User: A tryptophan on a loop of the target, the activator of HSP90 ATPase from Chryseobacterium, sits among aromatic and methionine side chains where a nanobody is modelled to bind.

Target: MEPITIKITILEPLQKVWDYFYHPKHIMKWNFATPNWHCPKASIDFRVGGHFNYRMECRDKSYGYDFAGTIEEIREKEYVRTKLTDGRTVEVFFNELDPEMTEIVQIFEPEHKYSREMQRMAWYAILDRFHKHVENAK

Starting nanobody: QVQLVQSGGGLVQAGGSLRLSCAASVRISSFFAIGWYRQAPGKQRELVADIFYDGSTNYADSGKGRFTISRDNAKNTVYLQMNRLKPEDTAVYYCHAFLVNGGDADAWGQGTQVTVSS

Structure prediction before any mutation:
Amino acid sequence: MEPITIKITILEPLQKVWDYFYHPKHIMKWNFATPNWHCPKASIDFRVGGHFNYRMECRDKSYGYDFAGTIEEIREKEYVRTKLTDGRTVEVFFNELDPEMTEIVQIFEPEHKYSREMQRMAWYAILDRFHKHVENAK
Amino acid sequence: QVQLVQSGGGLVQAGGSLRLSCAASVRISSFFAIGWYRQAPGKQRELVADIFYDGSTNYADSGKGRFTISRDNAKNTVYLQMNRLKPEDTAVYYCHAFLVNGGDADAWGQGTQVTVSS
Repeated sequence: MEPITIKITILEPLQKVWDYFYHPKHIMKWNFATPNWHCPKASIDFRVGGHFNYRMECRDKSYGYDFAGTIEEIREKEYVRTKLTDGRTVEVFFNELDPEMTEIVQIFEPEHKYSREMQRMAWYAILDRFHKHVENAK
Repeated sequence: QVQLVQSGGGLVQAGGSLRLSCAASVRISSFFAIGWYRQAPGKQRELVADIFYDGSTNYADSGKGRFTISRDNAKNTVYLQMNRLKPEDTAVYYCHAFLVNGGDADAWGQGTQVTVSS
């Protein structure tokens, strides 16, 4: 399946963006697409071969699932590749545009189900929530 | 799991109208998007219309101007109003909900046949 690329520019230093993207206490604050969902639990063993698991739930408790996988490659403050439990690959690039501005490029394999555009929008909504989280934290 | 139960559909003459319904077992505001797909014999399943969690809509060209998607949050139901139906609209129509990115939280309705006679 052709990968989907999304990107966002964040007015924060690379180190902060990197740390907030992979720290569980921050992940729990941004890793959901819509206000009716939340991420009540996050764990990540941040090393090559490490496992991650982000618990995703509707706030009304009607449904939940685990977003999980294994880290395959880390290039510190540049790039992370993960493989999801269903075998799909996710790549995240961190580009320092200047000392106070970081670009994230996320490339993911869409699931086989319909609507590439719907998947792009949902993944972007999460990435945009991350963007707002990082810029609002002091 | 999330269940989607469809109703409506059936046989109608060209130029007629039908309203499809899709009732959800969870609040429809919990979906990132919910909408309608269709599959005609020998063809691939295609998007018809989506309504997103924020109320915005998206329509495929094939039904644009003739089809309207809407929702009733109180009844946990999404509707597809299909007007000025054509024989080429004949298909099985499927309700589809997309809950989150990552792909393991979606649901399909059981399908309902729409047949448009000339």

Numbering is sequential along each chain. How do they meet?

Advisor: That tryptophan, the target's Trp37, touches Leu99 and Val100 of the nanobody's CDR3, while Phe32 of CDR1 rests on the target helix at Met121 and Ala122. All structures and binding effects here come from computation, not measurement.

User: What do Y53V, N101D and A105P do?

Advisor: Computed binding goes down, and no reliable pose emerges. Originally, CDR2's Tyr53 covers the target's Thr34 and Pro35, while CDR3's Asn101 and Ala105 meet its Tyr65 and Tyr63. Without a pose, the cause stays open.

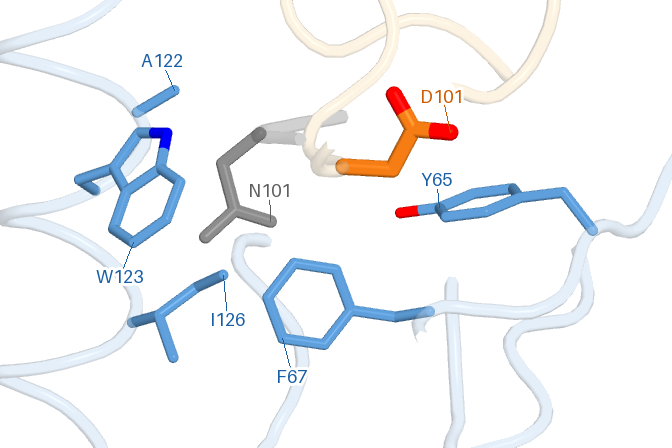
N101D near the target's Tyr65 and Ile126, with the old side chain gray, the new one orange and target residues blue. Throughout, dashed lines are the polar contacts of just the one model drawn; the text goes by what most predictions agree on, which may be fewer bonds.

User: And S30F, F32G and D104W?

Advisor: They are predicted to be very harmful, again with no dependable pose. Glycine removes the ring lying against the target helix, and Ser30, whose backbone bonds to the target's Trp37, gains considerable bulk, as does position 104. Any of these could matter.

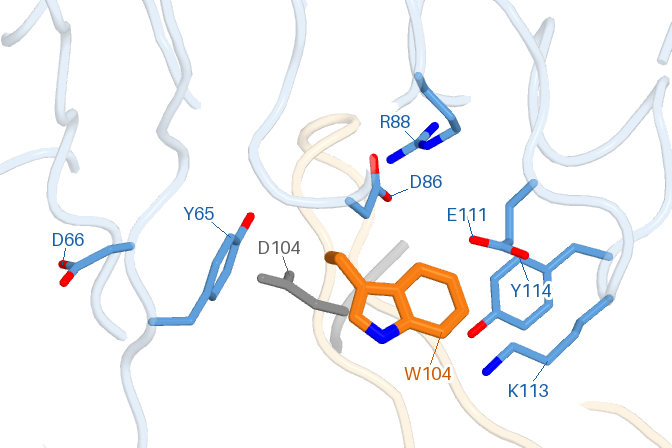
D104W near the target's Glu111 and Tyr114.

User: What about G102Y, G103V and D104S in CDR3?

Advisor: Computed binding goes up greatly, making this variant the parent sequence. These positions previously made little or no contact. Tyr102 now nestles among the target's Met56, Phe67, Trp123 and Ile126, hydrogen-bonds to Asn31, and makes backbone bonds to Tyr65 and Arg88. Val103 leans on the target's Tyr65, and Ser104 bonds to its Glu111 and Tyr114. Filling a hydrophobic pocket and removing a negative charge near Glu111 plausibly both contribute.

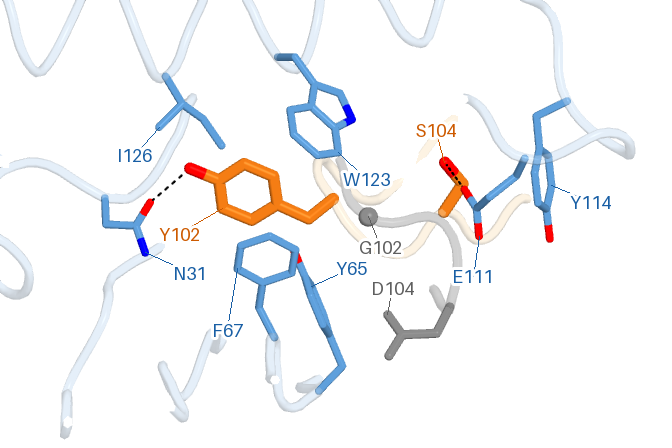
G102Y and D104S with the target's Asn31, Phe67, Glu111 and Trp123.

User: How do F32Q, V100G and V103P fare?

Advisor: The predicted effect is strongly negative. Polar Gln32 touches only the target's Thr34, abandoning the nonpolar helix face. Gly100 gives up valine's contacts with the target's Trp37, Tyr63 and Tyr65, while Pro103 still reaches Tyr65. No single mutation can be blamed.

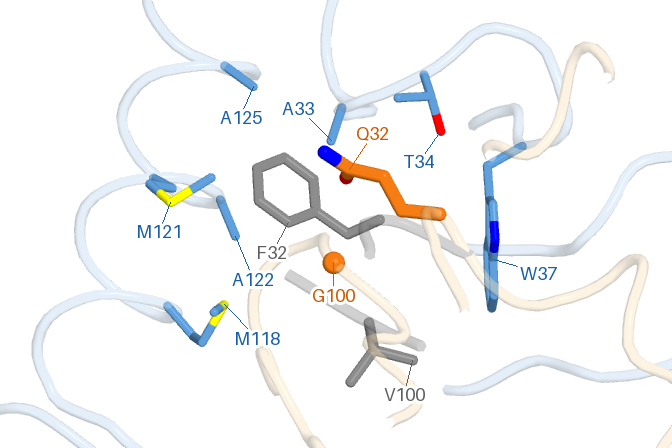
F32Q and V100G with the target's Trp37, Met121 and Ala122.

User: Suppose the mutations are A33F, V100D and D106S?

Advisor: That is expected to hurt badly. Phe33 and Ser106 keep their predecessors' target partners, Met118 and Tyr114. Asp100 bonds to the target's Tyr65 but loses Tyr63, and a charge among aromatic rings may be costly to strip of water.

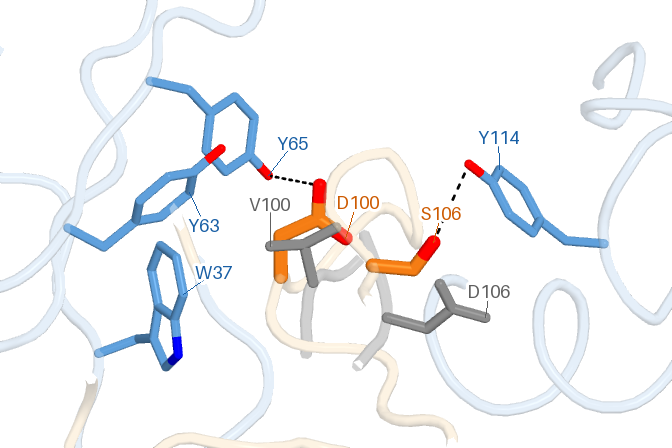
V100D and D106S with the target's Trp37, Tyr65 and Tyr114.

User: What happens with Y53H, L99S and D106E?

Advisor: Computed binding goes down. His53 retains the target's Thr34 but misses Pro35, and small, polar Ser99 only grazes Trp37, where leucine engaged both it and Tyr63. Glu106 stays on the target's Tyr114. Lost hydrophobic contact is a likely cause.

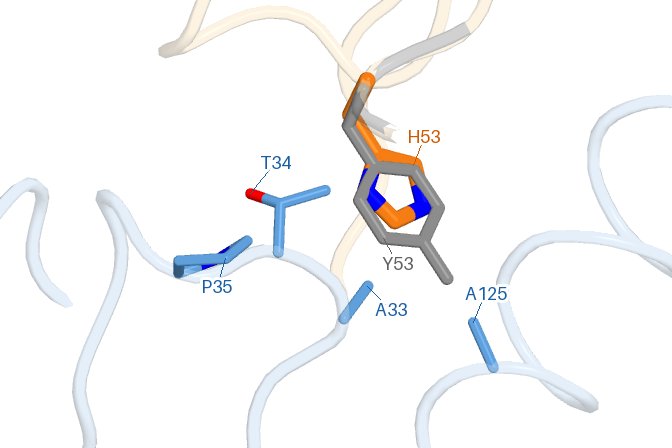
Y53H beside the target's Thr34 and Pro35.

User: And F32Y with Y102L?

Advisor: The pair is predicted to be very harmful. Tyr32 adds a bond to the backbone of the target's Met121 but loses Ala125. Leu102 still touches the target's Phe67, Trp123 and Ile126, yet loses Met56 and all the tyrosine's hydrogen bonds, suggesting that hydrophobicity alone is not enough there.

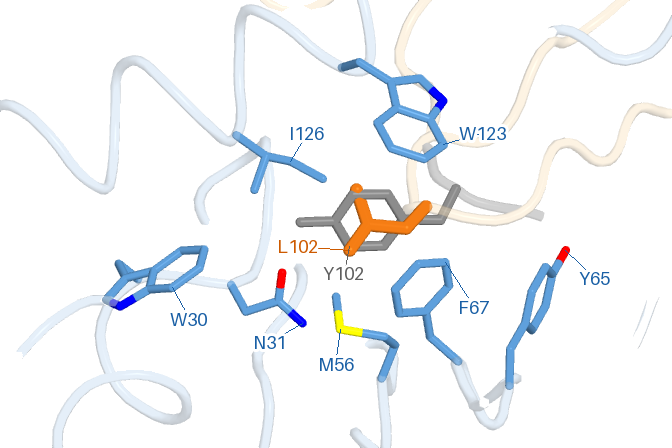
Y102L among the target's Asn31, Met56, Phe67 and Trp123.

User: What follows from F52Y, Y53G and F98V?

Advisor: A large drop in computed binding. Tyr52 lets go of the target's Met118 and Met121, Gly53 leaves its Thr34 and Pro35, and Val98 hardly reaches Tyr114 and Met118. Aromatic rings probably supplied useful contact along these surfaces.

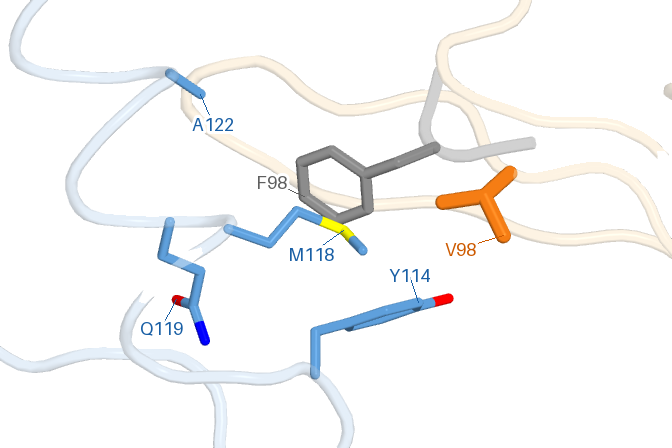
F98V near the target's Tyr114 and Met118.

User: How about F52L, N101K and S104E?

Advisor: They are expected to hurt severely, and the pose becomes uncertain. Judging from the parent sequence, Lys101 would bring charge toward the target's nonpolar Ala122 and Ile126, and Glu104 might repel its Glu111. Leu52 also removes a ring from the target's methionines.

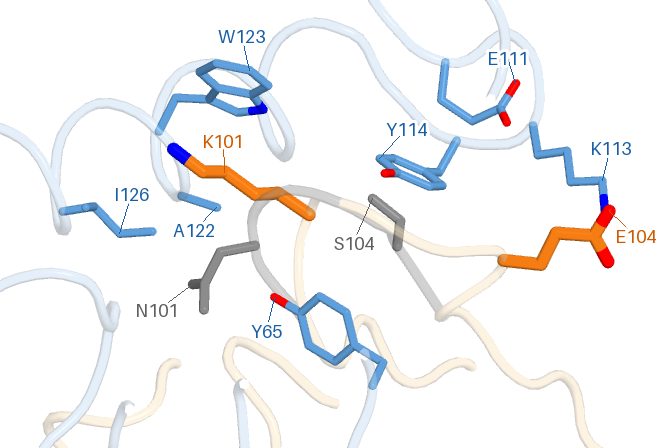
N101K and S104E near the target's Glu111, Trp123 and Ile126.

User: What do Y53W and A105H do?

Advisor: They are predicted to be helpful, and both join the parent sequence. Trp53 meets the target's Thr34 and Pro35 as tyrosine did, with a broader ring, and His105 settles against its Tyr63, which alanine only brushed. Either ring could explain the gain. Meanwhile, Val100 trades the target's Trp37 and Tyr63 for Ala122.

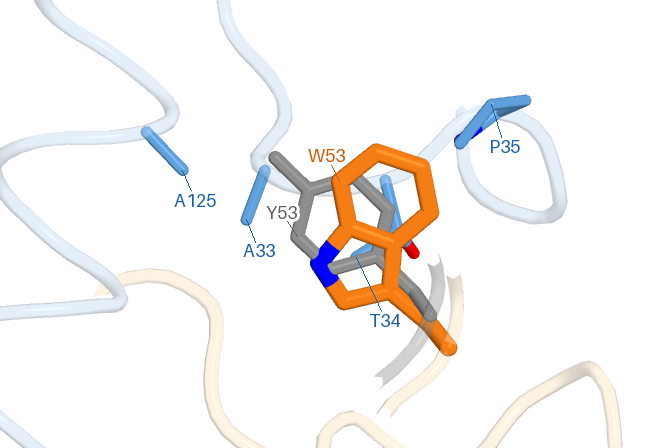
Y53W beside the target's Thr34 and Pro35.

User: And R27Y, S29W and S104H?

Advisor: Computed binding goes down sharply. In CDR1, Tyr27 stays by the target's Asp60 and Trp29 keeps the backbone bond to its Asn36. His104 adds contact with the target's Gln119 but lacks serine's side-chain bond to Glu111, and Tyr102 slips off Met56. These modest changes do not clearly explain so large a loss.

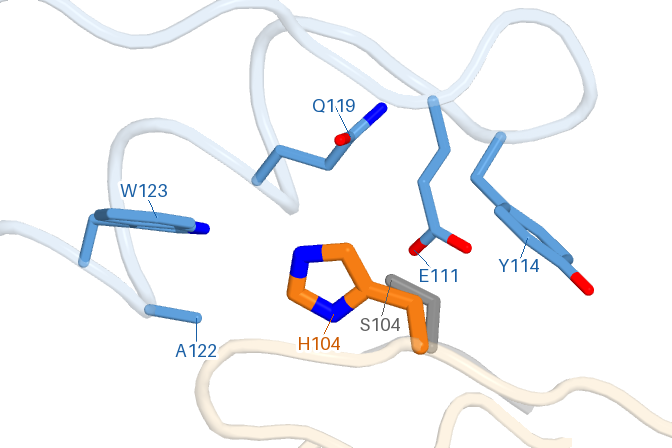
S104H with the target's Glu111, Tyr114 and Gln119.

User: What about D50E, N101R and D106H?

Advisor: The predicted effect is very negative, and the pose moves. Arg101 leaves asparagine's target partners, Ala33, Trp37 and Met56, for Asn31, Phe67, Trp123 and Ile126. Tyr102 loses Asn31, so arginine may be competing for its pocket. Glu50 remains peripheral, and His106 adds a bond to the target's Tyr114.

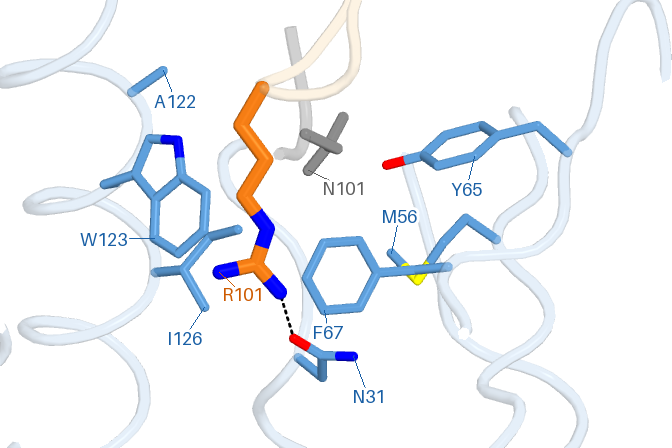
N101R among the target's Asn31, Phe67 and Trp123.

User: How do S30F, F32V and S104N fare?

Advisor: They are expected to hurt a great deal, and no trustworthy pose results. Valine offers the target helix less surface than phenylalanine, and both replaced serines were hydrogen-bonding, to the target's Trp37 and Glu111. Which change matters is unresolved.

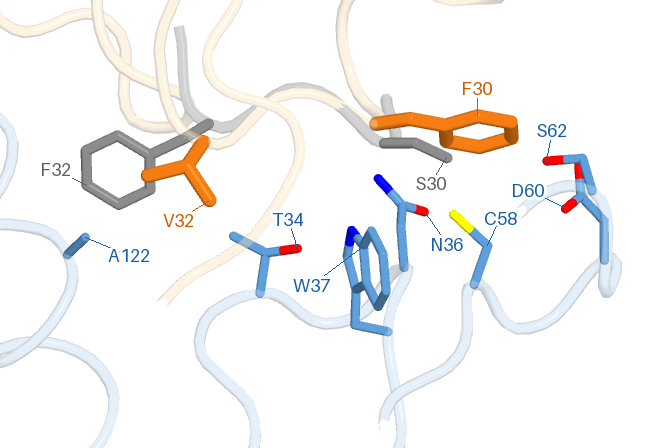
S30F and F32V near the target's Thr34, Trp37 and Ala122.

User: And R27Y, W53I and V103Y?

Advisor: Computed binding goes down steeply. Tyr27 remains by the target's Asp60, while Ile53 loses its Pro35. Tyr103 gains the target's Phe67, Thr85, Asp86 and Arg88 but forfeits the backbone bond to Tyr65. Extra contacts do not ensure a better design.

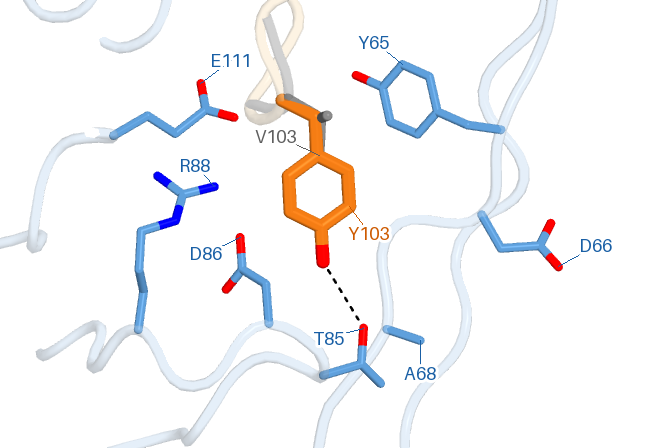
V103Y with the target's Tyr65, Thr85 and Arg88.

User: What do V100G, N101G and D106E do?

Advisor: The predicted effect is positive, so all are kept. Gly100 only skims the target's Ala122, which valine touched firmly. Gly101 exchanges the target's Ala33, Trp37 and Met56 for a backbone bond to Trp123, and Glu106 stays on Tyr114. Contacts alone do not explain the gain, though glycines may let the loop seat Tyr102 with less strain. V100G and D106E also appeared in losing variants, so context matters.

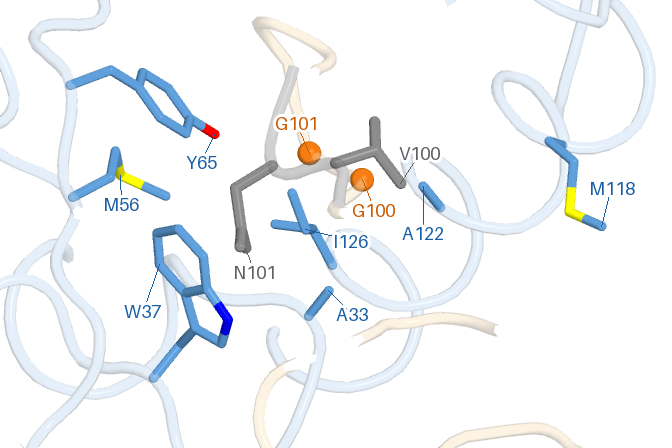
N101G and V100G near the target's Trp37, Met56 and Ala122.

User: Which design is best overall?

Advisor: That last variant, with a confidently modelled interface and far better predicted binding than the start.

Final nanobody: QVQLVQSGGGLVQAGGSLRLSCAASVRISSFFAIGWYRQAPGKQRELVADIFWDGSTNYADSGKGRFTISRDNAKNTVYLQMNRLKPEDTAVYYCHAFLGGYVSHEAWGQGTQVTVSS

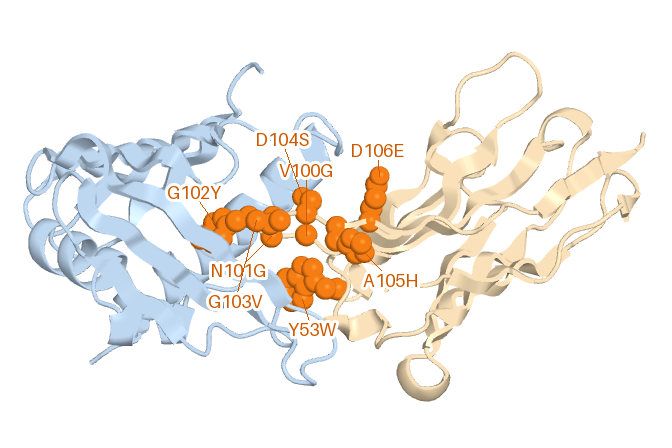
The final complex, with the target pale blue, the nanobody pale orange and side chains that differ from the start as orange spheres.

User: What does this target want from a binder?

Advisor: The predictions favor tyrosine at binder position 102, filling the target's pocket around Phe67 and Trp123 while bonding to Asn31. They favor glycines just before it, then valine against the target's Tyr65 and a small serine bonding to Glu111. Binder phenylalanines at 32, 52 and 98 cover the target helix, leucine at 99 meets Trp37, a broad ring at 53 covers Pro35, and histidine at 105 meets Tyr63.

They disfavor shrinking those aromatic side chains, placing charge at 100 or 101, and enlarging Ser30 or Ser104. Because mutations always came in groups, each preference is an inference.